Engineer: The target is a bacterial HicB-like antitoxin domain-containing protein.

Target sequence: MRDLRQYPFEIHPLSDDDGGGYLISFPDFSECISDGETVEEAIQNGQDALAETIAALESIGQPVPEPGSGGDYSGKFIQRVPKSLHARLAARAKQEGVSMNSLVISFLSESLGKRETA

Starting antibody Fv, numbered sequentially along its heavy (HC) and light (LC) chains: VH: QVQLVQSGAEVKKPGASVKVSCKASGYTFSFPGMNWVRQAPRQGLEWMGMIFLNHGKTRYAQKFKDRVTMTRDTSTSTVYMELSSLRSEDTAVYYCARRTYASPYVFIMDYWGQGTLVTVSS VL: DIVMTQTPLSLSVTPGQPASISCRSSESVLSSHGNTPLYWYLHKPGQPPQLLIYLVSNRYSGVPDRFSGSGSGTDFTLKISRVEAEDVGVYYCMQDLKSLSTFGGGTKVEIK

The predicted pose of the binder on its target:
Amino acid sequence: MRDLRQYPFEIHPLSDDDGGGYLISFPDFSECISDGETVEEAIQNGQDALAETIAALESIGQPVPEPGSGGDYSGKFIQRVPKSLHARLAARAKQEGVSMNSLVISFLSESLGKRETA
Amino acid sequence: QVQLVQSGAEVKKPGASVKVSCKASGYTFSFPGMNWVRQAPRQGLEWMGMIFLNHGKTRYAQKFKDRVTMTRDTSTSTVYMELSSLRSEDTAVYYCARRTYASPYVFIMDYWGQGTLVTVSS
Amino acid sequence: DIVMTQTPLSLSVTPGQPASISCRSSESVLSSHGNTPLYWYLHKPGQPPQLLIYLVSNRYSGVPDRFSGSGSGTDFTLKISRVEAEDVGVYYCMQDLKSLSTFGGGTKVEIK
């Protein structure tokens, strides 16, 4: 009874090195990704991947995220950054007397807030 | 359940060509690609190339680019690897391996075919 | 193509002891997306290869936590904290920069 069209998705172009076409991902799921040569194909292939992901979750008794839920995020990820950016973050964190983790959270939260009001 | 079933063993003479098939089932075939990897006797794994299944474009290792052709037939969920101008050193087990996403922009080879022995001898 | 060099070529390990395998790339394995597509595969006799580690340090589903990967830039390491009999086989590092993969030469792990 799930309407797969209710799940939001993100589309990004792929460079030639990444195979060309368009990448589609579903933010409600941690690992639901596909692509296509056109945006329309990426959406269709994404819906196929979404159906497979839901079926896999059900087969192992795991909950299926509801549309728009943002999925089950751990709050933890690893990001590699240029050495110069890493140094700037470390220096700024020391200057402000906070952990680098706290500083990064502050910058990300601020940047996301600006995009929501722009 | 994902399965990759390859064509049977082949014996070829030097100078001939071989075409190995890999039939996929248990998933949406258009995702995102298929790799070909071989192993010669007493040697390591060697990546030959890959094909993107949604549009058919390919990437080949430099060593093979002039002799290898990879194609797909979406109607039968099958990929093919053809290697021409065979030499005795092309004697190897040839594997297909599913290329899929682990995360955005990150690919893995999670399911592999059973392998196809190609023997090149005079 | 990027050359991946593994050391040692072989290891003979007493069961329950640790093992460490080194992999060096001829150039940086840092992608334009900021990740490092560096992988470890195990090829057991009579079986197709199987994925152990992706993105330097992420264990693939079902891989025991005694396997760990680390490294950056051009130098990478796979560690097995406690080698078991089922760990016998040939271990390969692999890079996948720009969808042009290359394997290392392999490291054979045996039980003595």
């Amino acid at each position: 009874m799930r309407d797969l069209r209710q799940y939001p998705f993100e589309i990004h172009p792929l460079s030639d090195d990444d195979g060309g076409g368009y990448l589609i991902s579903f933010p409600d799921f941690s690992e639901c990704i596909s692509d296509g040569e056109t945006v329309e194909e990426a959406i269709q292939n994404g819906q196929d991947a979404l159906a497979e992901t839901i079926a896999a979750l059900e087969s192992i008794g795991q909950p299926v995220p509801e549309p728009g839920s943002g999925g089950d995020y751990s709050g933890k990820f690893i990001q590699r950054v240029p050495k110069s950016l890493h140094a700037r973050l470390a220096a700024r964190a020391k200057q402000e007397g906070v952990s680098m983790n706290s500083l990064v959270i502050s910058f990300l939260s601020e940047s996301l807030g600006k995009r929501e009001t722009a | 359940q994902v399965q990759l079933v390859q064509s049977g063993a082949e014996v070829k003479k030097p100078g001939a060509s071989v075409k190995v098939s890999c039939k996929a089932s248990g998933y949406t075939f258009s995702f995102p690609g298929m790799n070909w990897v071989r192993q010669a006797p007493r040697q390591g794994l060697e990546w030959m190339g890959m094909i993107f299944l949604n549009h058919g474009k390919t990437r080949y290792a430099q060593k093979f680019k002039d002799r290898v052709t990879m194609t797909r037939d979406t109607s039968t969920s099958t990929v093919y690897m053809e290697l021409s101008s065979l030499r005795s050193e092309d004697t190897a087990v040839y594997y297909c391996a599913r290329r899929t996403y682990a995360s955005p922009y990150v690919f893995i080879m999670d399911y592999w075919g059973q392998g196809t022995l190609v023997t090149v001898s005079s | 193509d990027i050359v991946m060099t593994q050391t040692p070529l072989s290891l003979s390990v007493t069961p329950g002891q640790p093992a460490s395998i080194s992999c060096r790339s001829s150039e940086s394995v840092l992608s334009s997306h900021g990740n490092t597509p560096l992988y470890w595969y195990l090829h057991k006799p009579g079986q197709p290869p199987q994925l152990l580690i992706y993105l330097v340090s992420n264990r693939y589903s079902g891989v025991p936590d005694r396997f760990s990967g680390s490294g950056s830039g051009t130098d990478f390491t796979l560690k097995i904290s406690r080698v078991e009999a089922e760990d016998v086989g040939v271990y390969y590092c692999m890079q996948d920069l720009k969808s042009l993969s290359t394997f290392g030469g392999g490291t054979k792990v045996e039980i003595k």

Analyst: All structures and binding outcomes here are computational predictions, not measurements.

Engineer: Is HC Phe29Ser predicted to be a gain-of-affinity mutation?

Analyst: Yes, predicted affinity improves, making this the working design. In CDR-H1, the phenylalanine has no stable target contact, whereas serine rests against target Asp48 and hydrogen-bonds to Glu52. A small polar residue probably suits this acidic helix, although HC Phe31 loses its packing and HC Asn54 its bond to target Asp35.

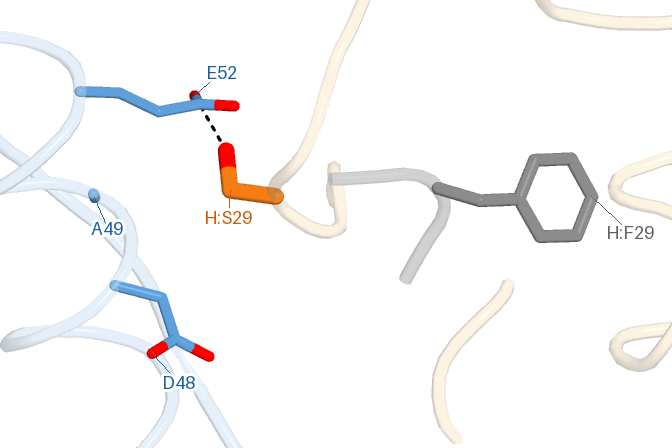
HC Phe29Ser near target Asp48 and Glu52, with the old side chain overlaid in gray, the new in orange and target residues in blue. Only one of the repeated predictions is pictured each time, with dashes for its possible hydrogen bonds; only those that persist from model to model count as bonds in the text.

Engineer: Does HC Ser30Met/Ser103Lys with LC Gly34Ser/Lys98Asp outperform the working design in modelled binding?

Analyst: No, it underperforms. LC Lys98 lies against target Asp17, so aspartate there brings two negative charges together. The other mutated sites make little or no contact either way. Repulsion is a plausible cause, though it is not isolated.

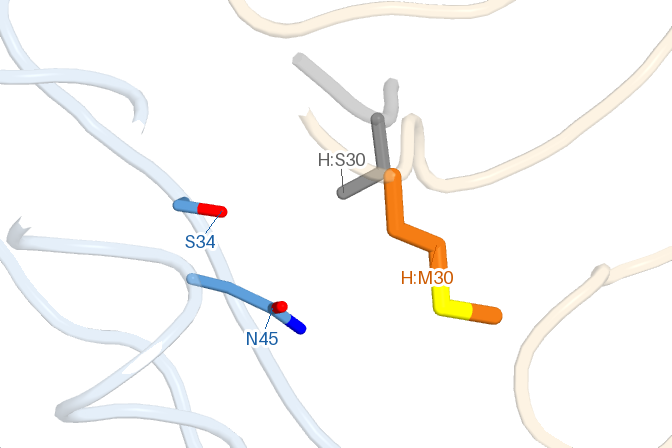
HC Ser30Met near target Ser34 and Asn45.

Engineer: What is the predicted effect of HC Asn54Tyr on binding?

Analyst: Negative. The CDR-H2 asparagine only grazes the target, while tyrosine packs against its Asp35 and Gly36. However, HC Thr28 and Ser29 lose packing on the acidic helix, which may outweigh that gain.

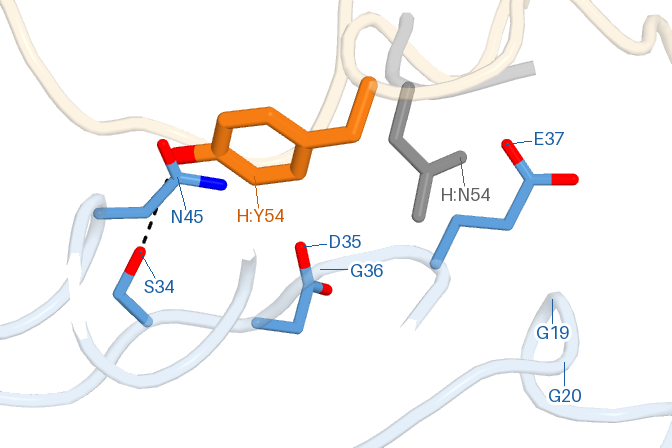
HC Asn54Tyr near target Asp35, Gly36 and Glu37.

Engineer: Is HC Ala102Lys/Pro104Val expected to raise affinity?

Analyst: Yes, computed affinity rises, and both CDR-H3 mutations are kept. Alanine only brushes target Ile33, but lysine forms a salt bridge with Glu31. Valine trades proline's contact with target Ile33 for His12 and Leu23. HC Tyr105 also gains a hydrogen bond to the target's Pro13 backbone, and HC Phe107 meets target Asp18. Either mutation could be responsible.

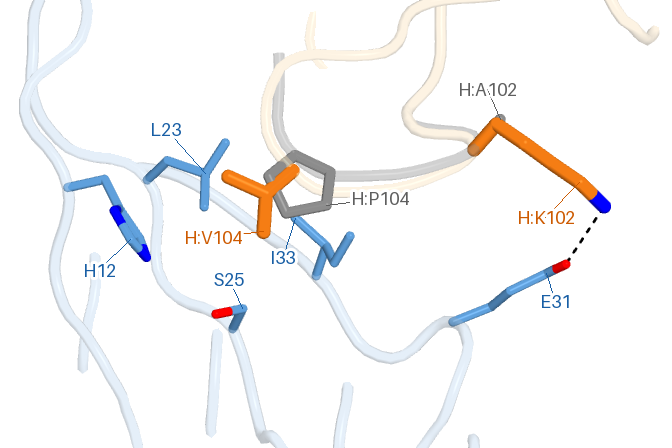
HC Ala102Lys/Pro104Val near target His12, Leu23 and Glu31.

Engineer: Does HC Asn54Phe beat the working design in predicted binding?

Analyst: No, they perform alike, so asparagine stays. The ring turns glancing contacts into packing on target Gly20, Asp35, Gly36 and Glu37. As with tyrosine here, covering more surface brings no net benefit.

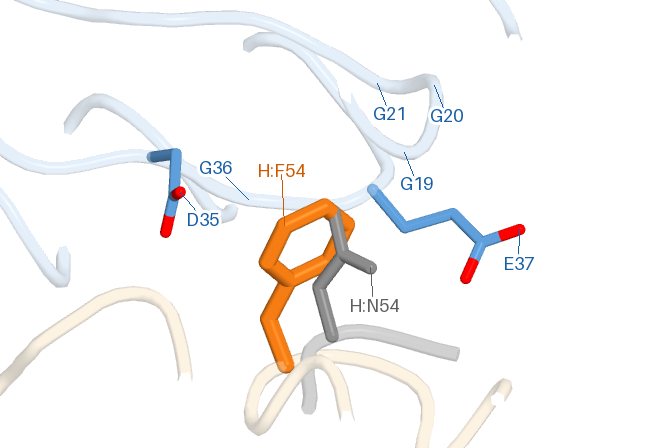
HC Asn54Phe near target Gly20, Asp35 and Glu37.

Engineer: What does HC Tyr105Phe do to modelled binding?

Analyst: Neutral, so tyrosine remains. Phenylalanine loses the hydrogen bond to target Pro13, but still sits against His12 and Leu14 and adds Leu23. The hydroxyl appears dispensable when the ring is retained.

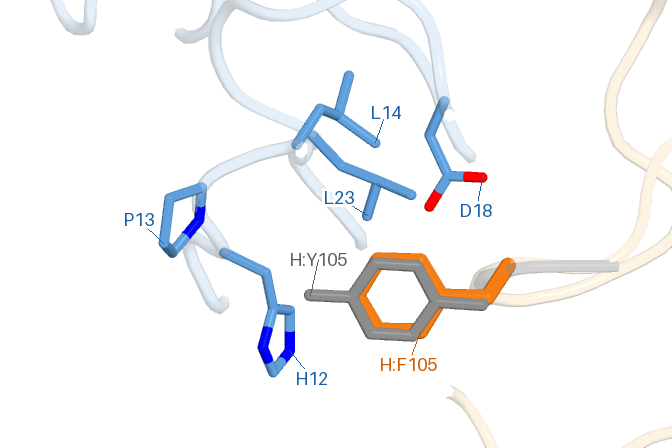
HC Tyr105Phe near target His12, Pro13 and Leu14.

Engineer: Is HC Thr28Leu/Pro32His/Arg59Gln with LC Ser99Glu a predicted gain in affinity?

Analyst: No, predicted affinity falls. LC Ser99 hydrogen-bonds to the backbone of target Asp17; glutamate gives that up and puts negative charge beside Asp18. HC positions 28 and 59 lose faint contacts, while HC His32 gains a bond to the target's Asp18 backbone. Repulsion may again contribute, but the mutations cannot be judged separately.

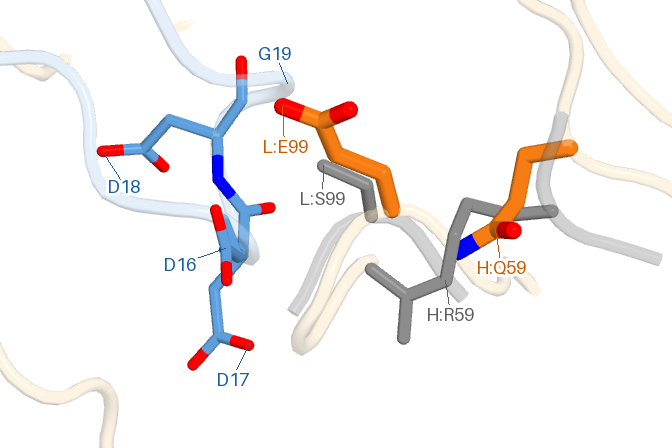
LC Ser99Glu and HC Arg59Gln near target Asp16, Asp17 and Asp18.

Engineer: Is HC Tyr105Val expected to bind better than the working design?

Analyst: No, it underperforms by a wide margin. Valine loses tyrosine's packing on target His12 and Leu14 and its bond to Pro13. Since phenylalanine is tolerated, the ring's reach and broad face probably matter more than hydrophobicity alone.

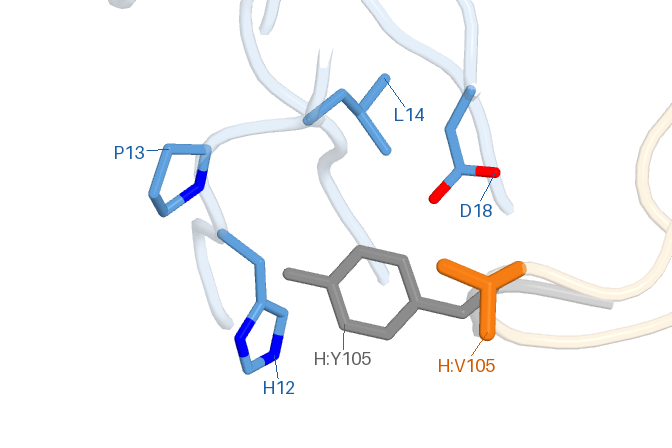
HC Tyr105Val near target His12, Pro13 and Leu14.

Engineer: How does HC Phe52Ser affect computed binding?

Analyst: Negatively. This CDR-H2 ring lies over target Asp18 and Gly19, while serine makes no lasting contact. HC Phe107 also loses its hold on target Asp18. New hydrogen bonds from HC Asn54 to target Asp35 apparently cannot make up for the aromatic packing.

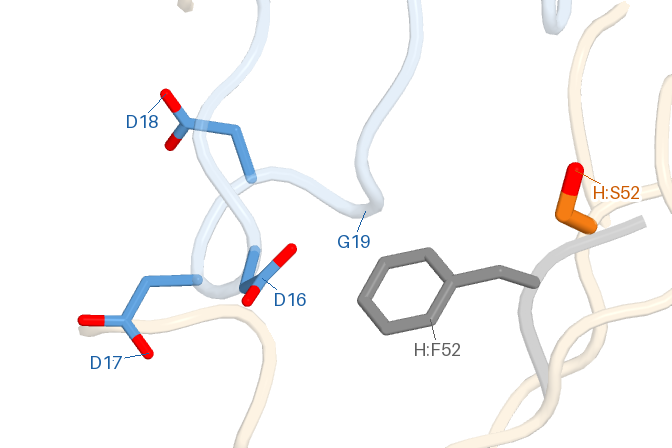
HC Phe52Ser near target Asp18 and Gly19.

Engineer: Does HC Tyr101Arg increase predicted affinity?

Analyst: No, it reduces it sharply. This CDR-H3 tyrosine spans target Leu23, Ile33, Ser34 and Asp35, hydrogen-bonding to the last. The arginine variant cannot be placed reliably, so its contacts are unknown. A flexible, charged side chain may be a poor match for this partly hydrophobic strand surface.

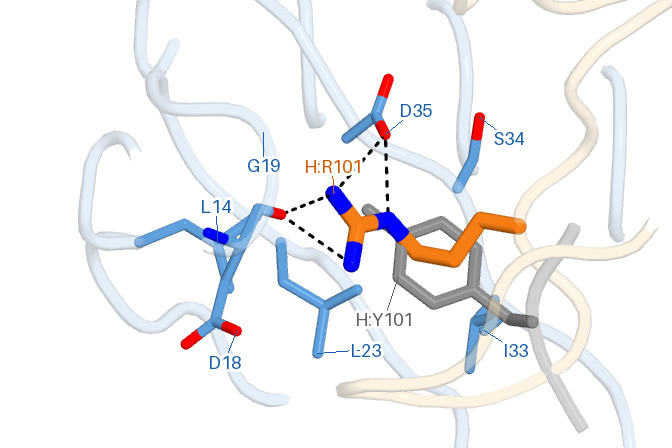
HC Tyr101Arg with target Leu23, Ile33 and Asp35.

Engineer: Does HC Pro32Thr/His55Ser/Tyr101Phe with LC Ser99Thr surpass the working design in modelled binding?

Analyst: Yes, it outperforms, and all four carry forward. HC Phe101 loses the bond to target Asp35 but keeps tyrosine's packing and adds Leu14. HC Ser55 retains histidine's contact with target Glu37 while releasing Gly19. LC Thr99 preserves the bond to target Asp17, and HC position 32 stays peripheral. Elsewhere, HC Ser29 and Asn54 gain hydrogen bonds to target Ser34 and Asp35, respectively. No single mutation can take the credit.

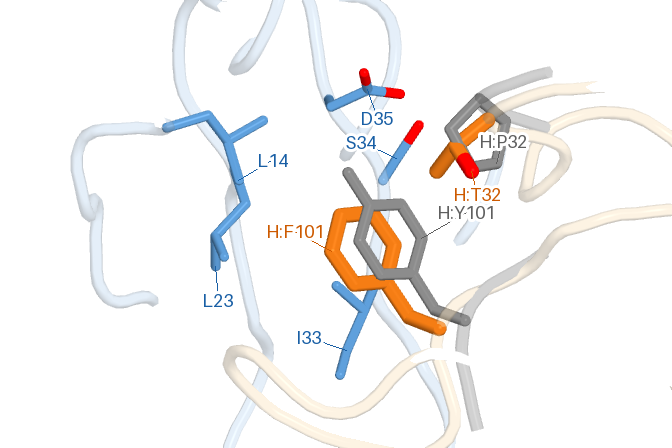
HC Pro32Thr/Tyr101Phe near target Leu14, Leu23 and Asp35.

Engineer: What is the predicted effect of HC Ser55Ala/Arg59Phe/Phe101Leu/Tyr105Glu on binding?

Analyst: Strongly negative, with no dependable bound structure. The variant removes two rings that cover target Leu14 and Leu23, along with the arginine that bonds to its Asp16 backbone and the serine beside its Glu37. Losing the rings is a likely cause, given the earlier single mutations.

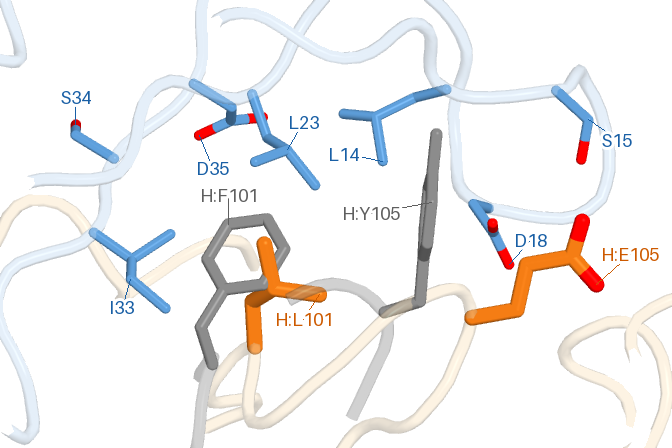
HC Phe101Leu/Tyr105Glu overlaid on the working design's pose, near target Leu14, Leu23 and Ile33.

Engineer: Is HC Ser55Tyr/Ser103Phe expected to gain affinity?

Analyst: No, computed affinity drops steeply. Tyrosine keeps serine's contact with target Glu37 and adds Gly19 and Gly20, while HC position 103 only skims the target before and after. HC Tyr105 loses packing on target His12, but the contacts do not explain so large a drop.

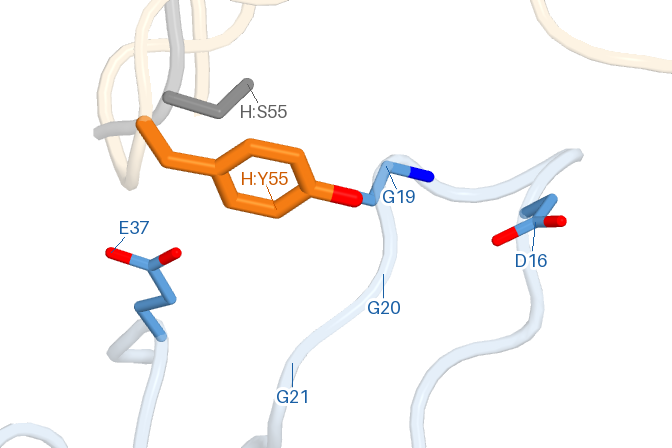
HC Ser55Tyr near target Gly19, Gly20 and Glu37.

Engineer: Does HC Arg99Met/Ser103Arg outperform the working design in predicted binding?

Analyst: No, it underperforms. Methionine loses arginine's light contact with target Asp18, and the new arginine, like serine, hardly reaches target Ile33. HC Phe101 and Tyr105 each lose some packing. Removing positive charge near the acidic patch or disturbing CDR-H3 could account for this.

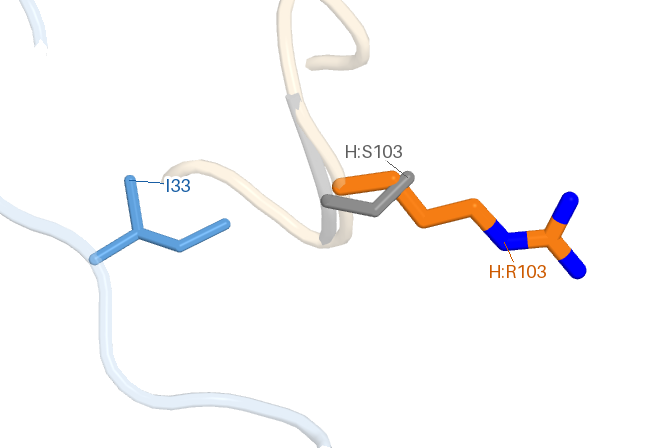
HC Ser103Arg near target Ile33.

Engineer: Briefly, what does HC Tyr27Ile/Phe101Arg do to modelled binding?

Analyst: The effect is strongly negative. The original rings rest on target Glu52 and the surface around Leu23 and Ile33, respectively, and the variant yields no trustworthy pose. That echoes the earlier arginine at HC position 101, though isoleucine may contribute.

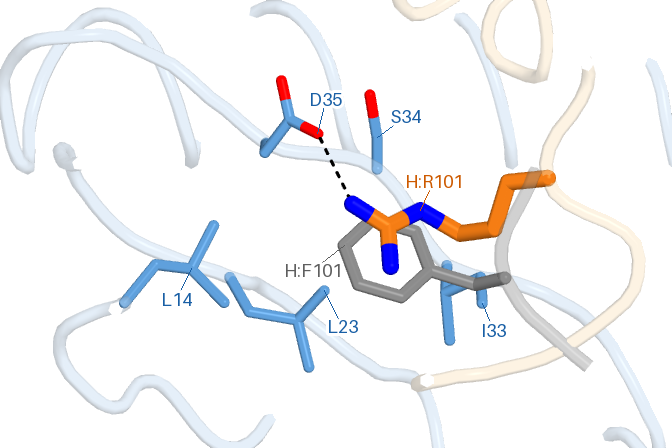
HC Phe101Arg with target Leu14, Leu23 and Ile33.

Engineer: Is HC Tyr27Lys/Ser30Trp/Tyr105Gln/Phe107Val a predicted affinity gain?

Analyst: No, predicted affinity is much lower, and the binder shifts position. Lysine forms a salt bridge with target Asp48, but the other three new residues make no sustained contact. Gone are the rings on target Leu14 and Asp18, and HC Phe101 and Lys102 lose packing too. Those losses probably outweigh the added charge pairing.

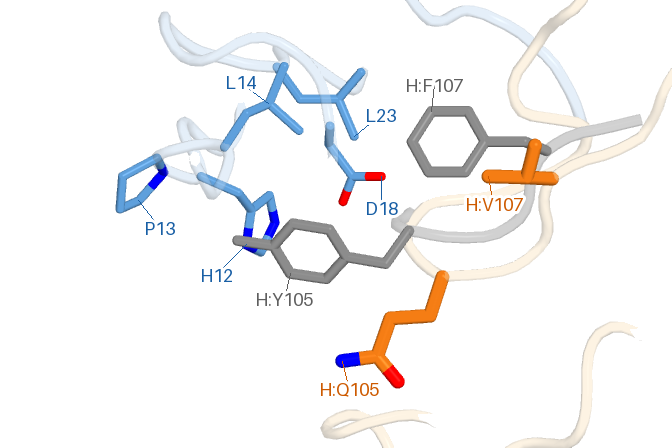
HC Tyr105Gln/Phe107Val near target His12, Leu14 and Asp18.

Engineer: Which design comes out best overall?

Analyst: The one carrying HC Phe29Ser/Pro32Thr/His55Ser/Tyr101Phe/Ala102Lys/Pro104Val and LC Ser99Thr. Its predicted binding is far better than the starting design's, with moderate confidence in the interface.

Final sequence: VH: QVQLVQSGAEVKKPGASVKVSCKASGYTSSFTGMNWVRQAPRQGLEWMGMIFLNSGKTRYAQKFKDRVTMTRDTSTSTVYMELSSLRSEDTAVYYCARRTFKSVYVFIMDYWGQGTLVTVSS VL: DIVMTQTPLSLSVTPGQPASISCRSSESVLSSHGNTPLYWYLHKPGQPPQLLIYLVSNRYSGVPDRFSGSGSGTDFTLKISRVEAEDVGVYYCMQDLKTLSTFGGGTKVEIK

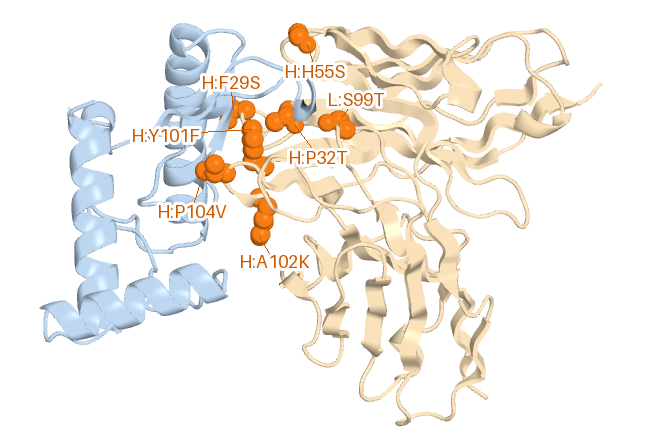
The final complex, with the target pale blue, the binder pale orange and mutated side chains as orange spheres.

Engineer: What does this target want from a binder?

Analyst: The predictions favor an aromatic CDR-H3 core, with phenylalanine or tyrosine at HC 101 and 105 covering target Leu14, Leu23 and Ile33. Beside it, they favor the pair of HC Lys102, matched to target Glu31, and HC Val104, against target His12 and Leu23. Small, polar HC Ser29 suits the helix bearing target Asp48 and Glu52. Around target Asp16 to Asp18, the preferred design combines the rings of HC Phe52 and Phe107 with hydrogen bonds from HC Arg59, LC His33 and LC Thr99.

The predictions argue against shrinking the rings at HC 52 or 105 and against arginine at HC 101, while a ring at HC 54 adds no benefit. Acidic residues at LC 98 or 99 and bulky ones at HC 103 also look best avoided, though that evidence comes only from combined mutations.